Researcher: The target is a tetratricopeptide repeat protein, possibly just one domain of it. The site is a group of helices and adjoining loops, and the binder is a nanobody, with both chains numbered sequentially.

Target: MNRTEEIELLEQLEQWNSKDEYSQCIQAIEAIPEQERGYLLTVKLSRAYSNLEVLGDHGVHGTDGEVDGDLIQYAIRLLESVRTQGENDPYWNSRMGYSCLMAYRSAATAYEYAKCWLALAPDDPAAQKLVRDCEEYLEEEKALELDLKEREEIIRKETPDDVKGGICK

Starting nanobody: QVQLQESGGGLVQAGGSLRLSCAASERIFRLYSMGWYRQAPGKEREFVATIVGYILEYYADSVKGRFTISRDNAKNTVYLQMNSLKPEDTAVYYCAAGESRRGSSGDYWGQGTQVTVSS

This is the structural model for those sequences.
Amino acid sequence: MNRTEEIELLEQLEQWNSKDEYSQCIQAIEAIPEQERGYLLTVKLSRAYSNLEVLGDHGVHGTDGEVDGDLIQYAIRLLESVRTQGENDPYWNSRMGYSCLMAYRSAATAYEYAKCWLALAPDDPAAQKLVRDCEEYLEEEKALELDLKEREEIIRKETPDDVKGGICK
Amino acid sequence: QVQLQESGGGLVQAGGSLRLSCAASERIFRLYSMGWYRQAPGKEREFVATIVGYILEYYADSVKGRFTISRDNAKNTVYLQMNSLKPEDTAVYYCAAGESRRGSSGDYWGQGTQVTVSS
Repeated sequence: MNRTEEIELLEQLEQWNSKDEYSQCIQAIEAIPEQERGYLLTVKLSRAYSNLEVLGDHGVHGTDGEVDGDLIQYAIRLLESVRTQGENDPYWNSRMGYSCLMAYRSAATAYEYAKCWLALAPDDPAAQKLVRDCEEYLEEEKALELDLKEREEIIRKETPDDVKGGICK
Repeated sequence: QVQLQESGGGLVQAGGSLRLSCAASERIFRLYSMGWYRQAPGKEREFVATIVGYILEYYADSVKGRFTISRDNAKNTVYLQMNSLKPEDTAVYYCAAGESRRGSSGDYWGQGTQVTVSS
């Protein structure tokens, strides 16, 4: 795909995403052979899968994706496939943070990615908010003495090792 | 046994406010994402708001800026604060809980609470 076609596709993906048309994003990206997608289309594909699972097309929740199984887990595997390029990108770290909350319900894991995001983009209000929200939730859990260890062990056992917390460089 | 129980519905004038509550069992509150849906007479049930992964708030476009979802972990309760209410917000409001990966839709539903907004 040439640069002009890629730019036009990226613009179309943002239009579809803003209108909650996540299946359209997936269909367009997956029409491109995997080896030709590159970093940015892979991260956009991950976003589309996660949004389809959580929000559904036009705000209607559903699981009608072409991938059998857990769409959030697939979204995370897509992000992991480009970790070398992504770990120093605020956008990739934001997607990992959100996806870990969606998939594993682990505020501790998401907090590590949120801190990496904030370190890379200190003035981004969304990064500031996610860090603060993760901190507030974790502090509340300690104060209430909820069974946090038991919940985290259930989540950790089901979390692949390759999605464990981010390391800022 | 009752899994989700809504309360707080009622009649309110346009421009007014109302807060809905949804008490959940400890198991559902700890394991599932919770949220709110609504259904007006003759219409399909529609998404209003959800909290995913304890923290991530999502809203339907029609309620953004007016409605706020929140949770109280000590009481296993989710709230929907509804401000600047309009007649088109009139509906039965349902609390729902689902797998965290899928938002709040799916597995568990309350019986609903009526909200009526008069002119």

Modeller: Every structure and binding effect here comes from a model's prediction of the interface, not from measurement.

Researcher: What does Tyr58 to His do in the binder's CDR2?

Modeller: Predicted affinity decreases sharply. Tyr58 rests against target Leu55, and the mutant has no reliable pose. A smaller, more polar ring may suit that leucine poorly.

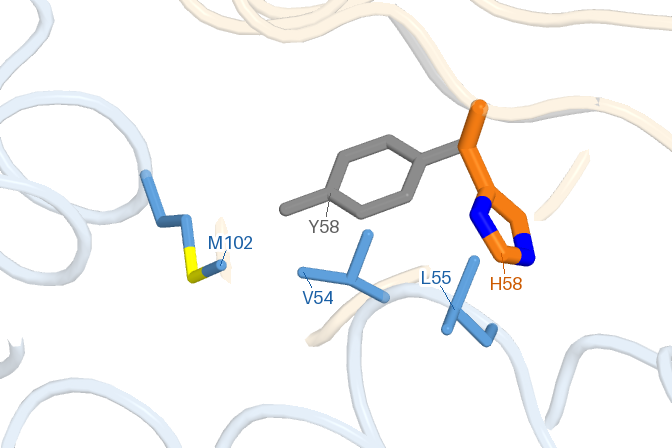
Tyr58 (gray) to His (orange), overlaid on the earlier pose, with target Val54, Leu55 and Met102 in blue. The close-ups each come from a single predicted structure, whose polar contacts are dashed; only those that persist from model to model count as bonds in the text.

Researcher: And Tyr54 to Asp?

Modeller: It is computed to be very unfavorable, with no dependable placement. Tyr54 hydrogen-bonds to target Arg105 and lies against it and Tyr137, packing that a short carboxylate probably cannot replace.

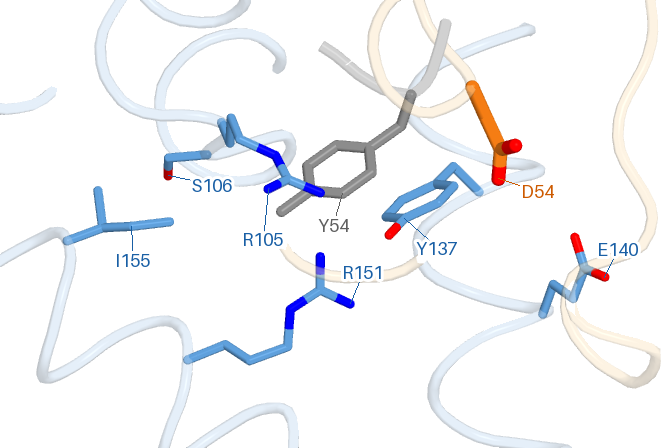
Tyr54 to Asp on the earlier pose, near target Arg105 and Tyr137.

Researcher: Gly53 to Arg, Leu56 to Thr and Arg101 to Thr together?

Modeller: By the model, this mutant is far less likely to bind. Leu56 originally contacts target Tyr98, Leu101 and Met102, and Arg101 pairs with target Asp70. The new pose is uncertain, and no single substitution can be blamed.

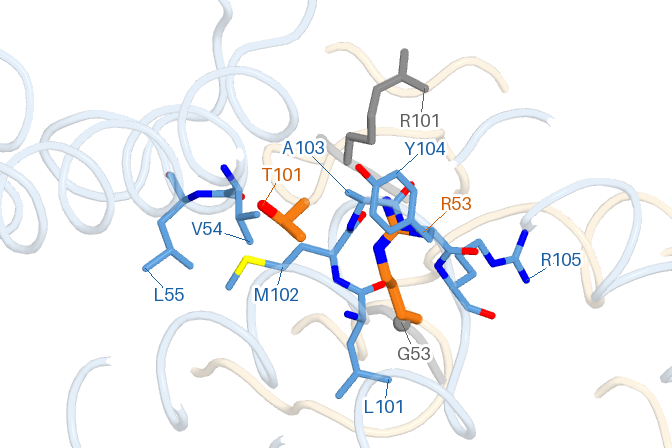
Arg101 to Thr and Gly53 to Arg on the earlier pose, near target Leu101 and Met102.

Researcher: Ile55 to Trp, Ser100 to Lys and Arg101 to His?

Modeller: Predicted affinity decreases greatly, and no convincing complex emerges. Ile55 fits among target Leu101, Asp133, Cys134 and Tyr137, where tryptophan may be too bulky. Lysine might also repel target Arg105, which Ser100 touches.

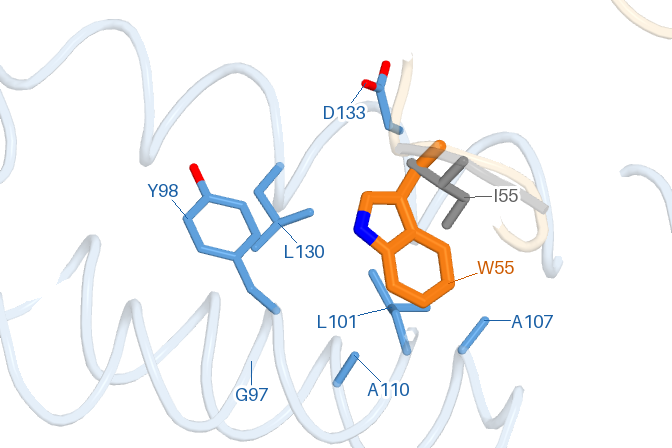
Ile55 to Trp on the earlier pose, near target Leu101 and Asp133.

Researcher: Val52 to Ile, Gly53 to Arg and Tyr58 to Phe?

Modeller: Predicted affinity increases, making this the running best. The pose shifts. Gly53 only grazes target Leu101, whereas arginine hydrogen-bonds to the target's Leu101 and Arg105 backbone and to Tyr137, and forms a salt bridge with Glu141. Ile52 adds target Val54, and Phe58 adds target Val54 and Met102. Any of the three may contribute.

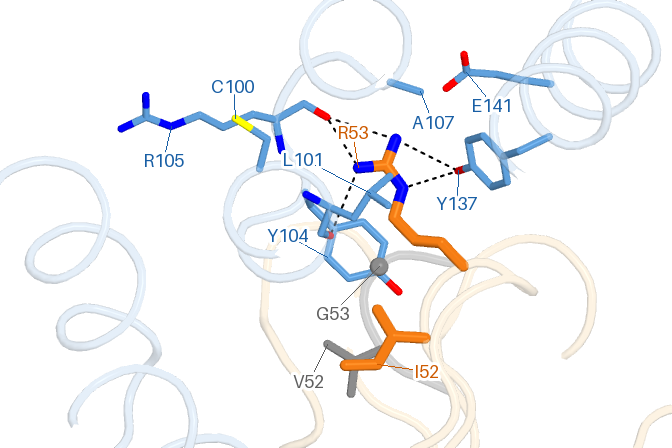
Gly53 to Arg and Val52 to Ile, with target Leu101, Arg105, Tyr137 and Glu141.

Researcher: From there, Arg53 to Trp, Arg101 to Ile and Arg102 to Trp?

Modeller: The combination is computed to be strongly unfavorable, leaving the pose unresolved. The two CDR3 arginines hardly reach the target, so losing Arg53's hydrogen bonds is a plausible cause.

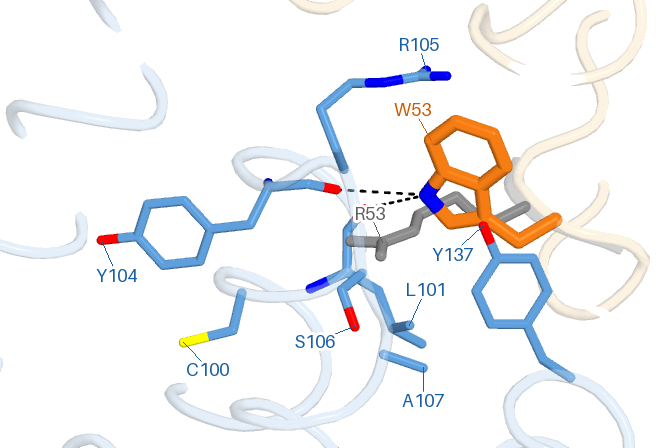
Arg53 to Trp, with target Leu101, Arg105 and Tyr137.

Researcher: Tyr54 to Gly, Leu56 to Ile and Phe58 to Tyr?

Modeller: Binding is much less likely by the model, which cannot place the mutant reliably. Glycine removes the ring lying against target Tyr137, though its effect is not isolated.

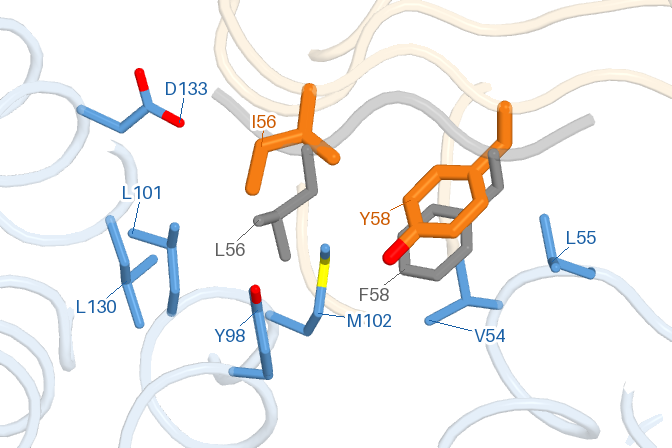
Phe58 to Tyr and Leu56 to Ile, with target Leu55, Tyr98 and Met102.

Researcher: Tyr32 to Leu in CDR1, with Arg101 to Val and Gly103 to Val in CDR3?

Modeller: This is computed to be favorable, and all three join the running best. Leu32 packs against target Tyr104, which Tyr32 merely brushes. Val101 replaces arginine's glancing contacts with a seat among target Glu53, Val54, Ile72 and Met102, a largely nonpolar patch that probably suits it. Binder Val103 makes no lasting contact.

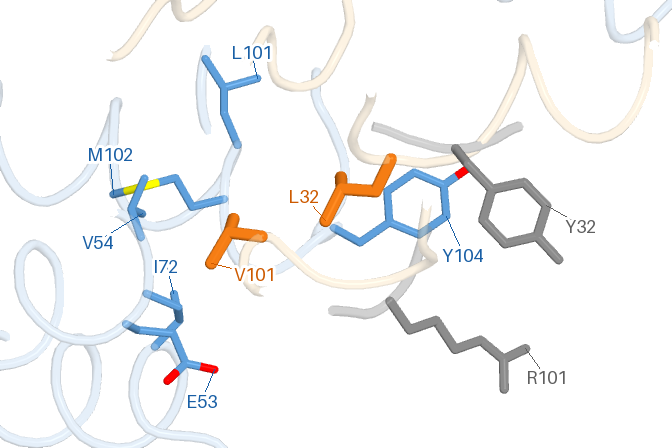
Arg101 to Val and Tyr32 to Leu, old binder overlaid on the new pose, with target Val54, Ile72 and Tyr104.

Researcher: Arg30 to Phe, Arg53 to Phe and Ile55 to Trp?

Modeller: Predicted affinity decreases steeply, with no trustworthy pose. Arg30 touches target Leu144, and the other two sit by target Leu101 and Tyr137. Phenylalanine cannot donate Arg53's hydrogen bonds, and the added rings may crowd that space.

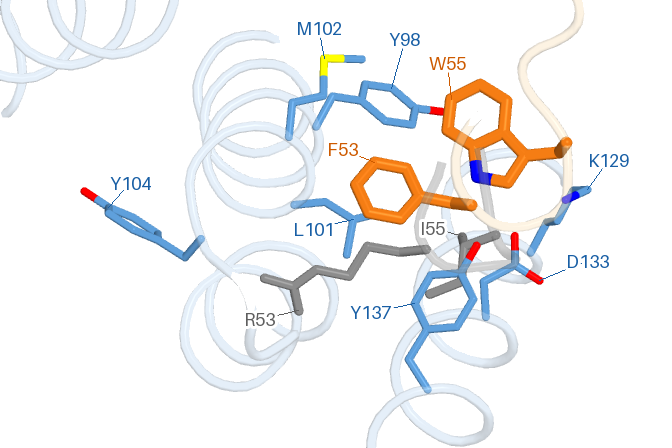
Arg53 to Phe and Ile55 to Trp, with target Leu101, Asp133 and Tyr137.

Researcher: Leu32 to Glu alone?

Modeller: It is computed to be highly unfavorable, and the placement becomes uncertain. Leucine lies against target Tyr104, where partly burying a charge is probably costly.

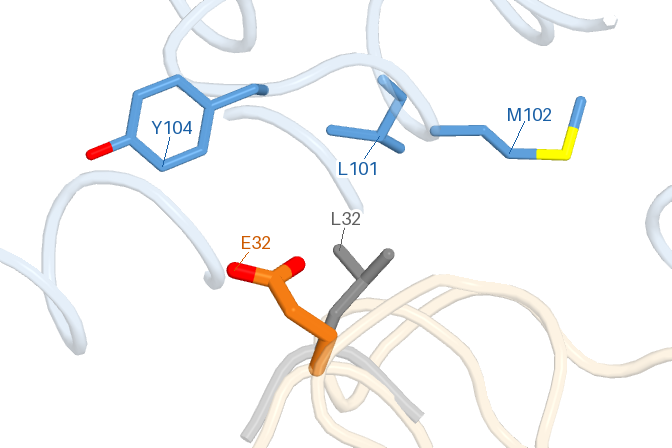
Leu32 to Glu beside target Tyr104.

Researcher: Leu32 to Pro, Ile52 to Val and Arg53 to Ser?

Modeller: That mutant is far less likely to bind, by the model. Serine keeps just one of arginine's three backbone partners, target Leu101. In a shifted pose, Pro32 meets target Arg105 instead of Tyr104, Val52 still touches target Met102, and framework Phe47 loses target Gly59.

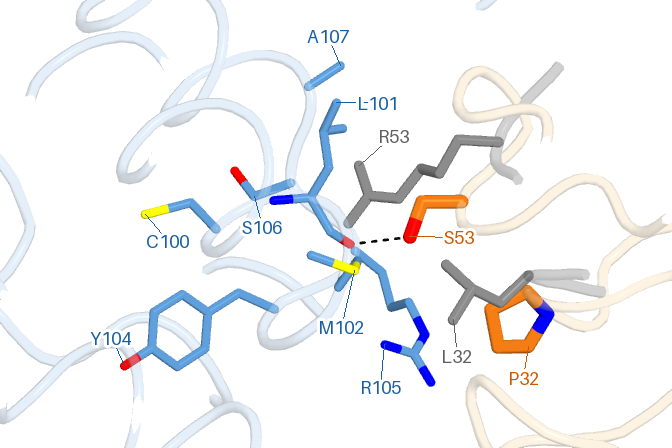
Arg53 to Ser and Leu32 to Pro, with target Leu101, Tyr104 and Arg105.

Researcher: Phe58 to Leu, Val101 to Tyr and Ser105 to Arg?

Modeller: Predicted affinity decreases greatly. Leu58 keeps target Leu55 but loses Val54 and Met102, and binder Phe47 again leaves target Gly59. Tyr101 gains a hydrogen bond to target Glu53 but gives up Ile72, while the new arginine finds no stable partner. The lost packing may outweigh the gains.

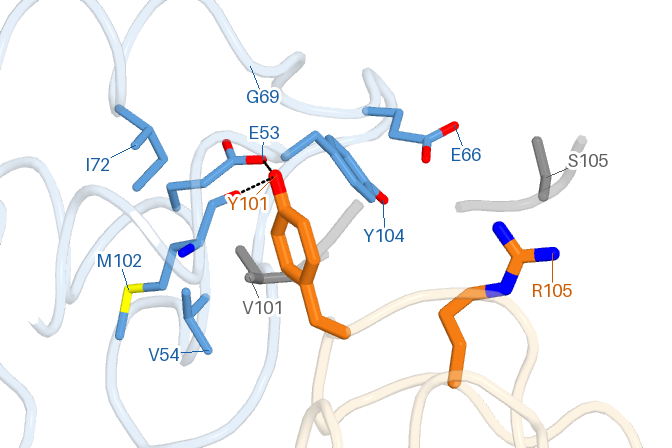
Val101 to Tyr and Ser105 to Arg, with target Glu53, Glu66 and Ile72.

Researcher: What about Phe58 to Tyr by itself?

Modeller: It is computed to be unfavorable. The ring still touches target Val54, Leu55 and Met102, but binder Ile52 loses Met102. The hydroxyl perhaps fits this nonpolar patch less well.

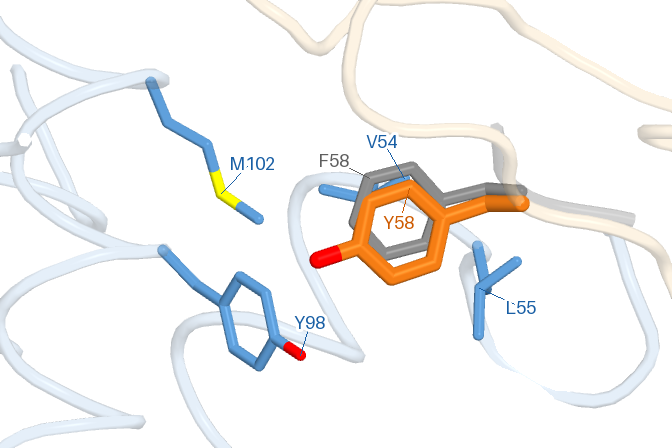
Phe58 to Tyr, with target Val54, Leu55 and Met102.

Researcher: And Leu56 to Ile by itself?

Modeller: Predicted affinity increases, and Ile56 enters the running best. Both isomers contact target Tyr98 and Leu101, so the contacts do not explain the gain. The result suggests that the earlier triple containing Ile56 suffers from its other substitutions.

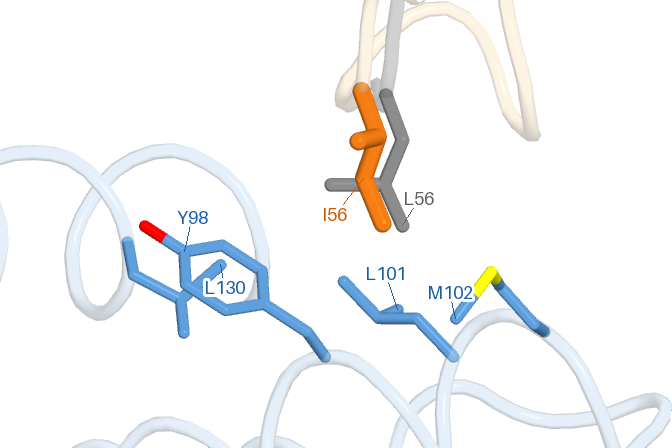
Leu56 to Ile, with target Tyr98 and Leu101.

Researcher: Glu99 to Asn, Ser104 to Thr and Ser105 to Arg in CDR3?

Modeller: By the model, binding is less likely. None of the originals has a lasting contact, while the replacements reach target Tyr104, Glu66 and, faintly, Asp68, respectively. But the pose shifts and the framework loses contacts with target Gly59 and Val60, which may cost more.

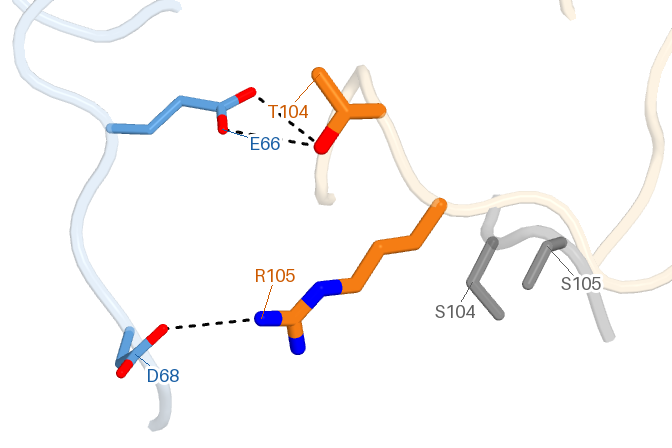
Ser105 to Arg and Ser104 to Thr, old binder overlaid on the new pose, with target Glu66 and Asp68.

Researcher: Arg53 to Ile?

Modeller: Predicted affinity decreases sharply. Isoleucine still packs against target Leu101, Arg105 and Tyr137 but makes none of arginine's hydrogen bonds, suggesting that packing alone is insufficient here.

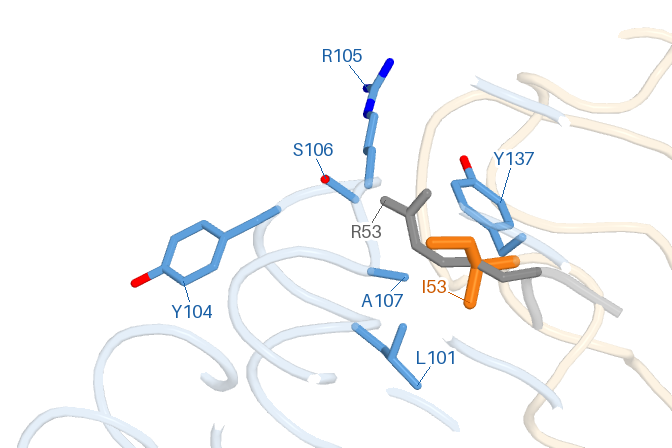
Arg53 to Ile, with target Leu101, Arg105 and Tyr137.

Researcher: Thr50 to Met, Arg53 to Asn and Phe58 to Met?

Modeller: The set is computed to be very unfavorable. Asn53 loses the hydrogen bonds, perhaps being too short, Met58 loses target Met102, and Met50 lacks threonine's faint contact with target Val54. The pose shifts, costing framework packing against target Gly59 and Val60.

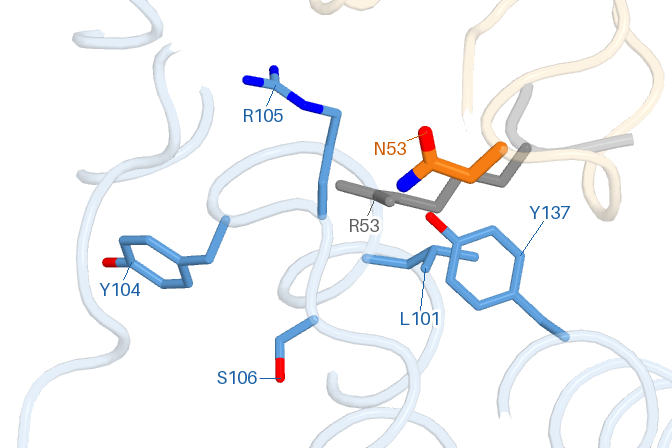
Arg53 to Asn, with target Leu101, Arg105 and Tyr137.

Researcher: Which design is best overall?

Modeller: The one carrying Leu32, Ile52, Arg53, Ile56, Phe58, Val101 and Val103. By the model it is far more likely to bind than the start, and its interface is predicted with confidence.

Final nanobody: QVQLQESGGGLVQAGGSLRLSCAASERIFRLLSMGWYRQAPGKEREFVATIIRYIIEFYADSVKGRFTISRDNAKNTVYLQMNSLKPEDTAVYYCAAGESVRVSSGDYWGQGTQVTVSS

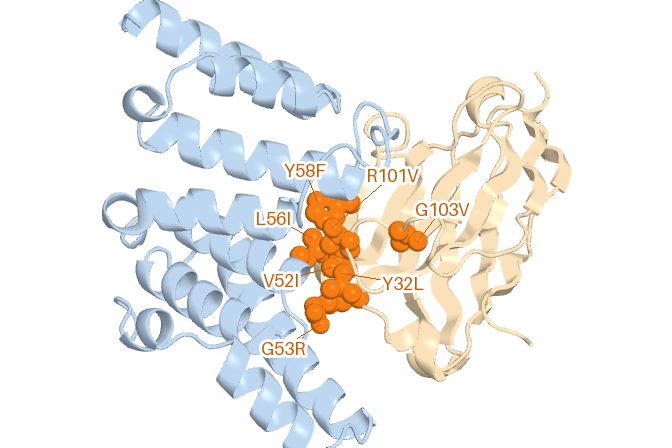
The final complex, target pale blue and binder pale orange, with side chains changed from the start as orange spheres.

Researcher: What does this target want from a binder?

Modeller: The predictions favor an interface centered on CDR2, with arginine at 53 reaching the target backbone at Leu101, Tyr104 and Arg105. Around it they favor mostly nonpolar packing: Tyr54 and Ile55 against target Tyr137, Ile56 against target Tyr98 and Leu101, and Phe58 against target Val54, Leu55 and Met102. Aliphatic side chains at binder positions 32, 52 and 101 also fit, though their gains appear only in combinations.

They argue against replacing Arg53, putting acids at 32 or 54, or adding polarity at 58. Tryptophan at 55 and changes that pull the framework off target Gly59 and Val60 also look best avoided, although neither effect is isolated.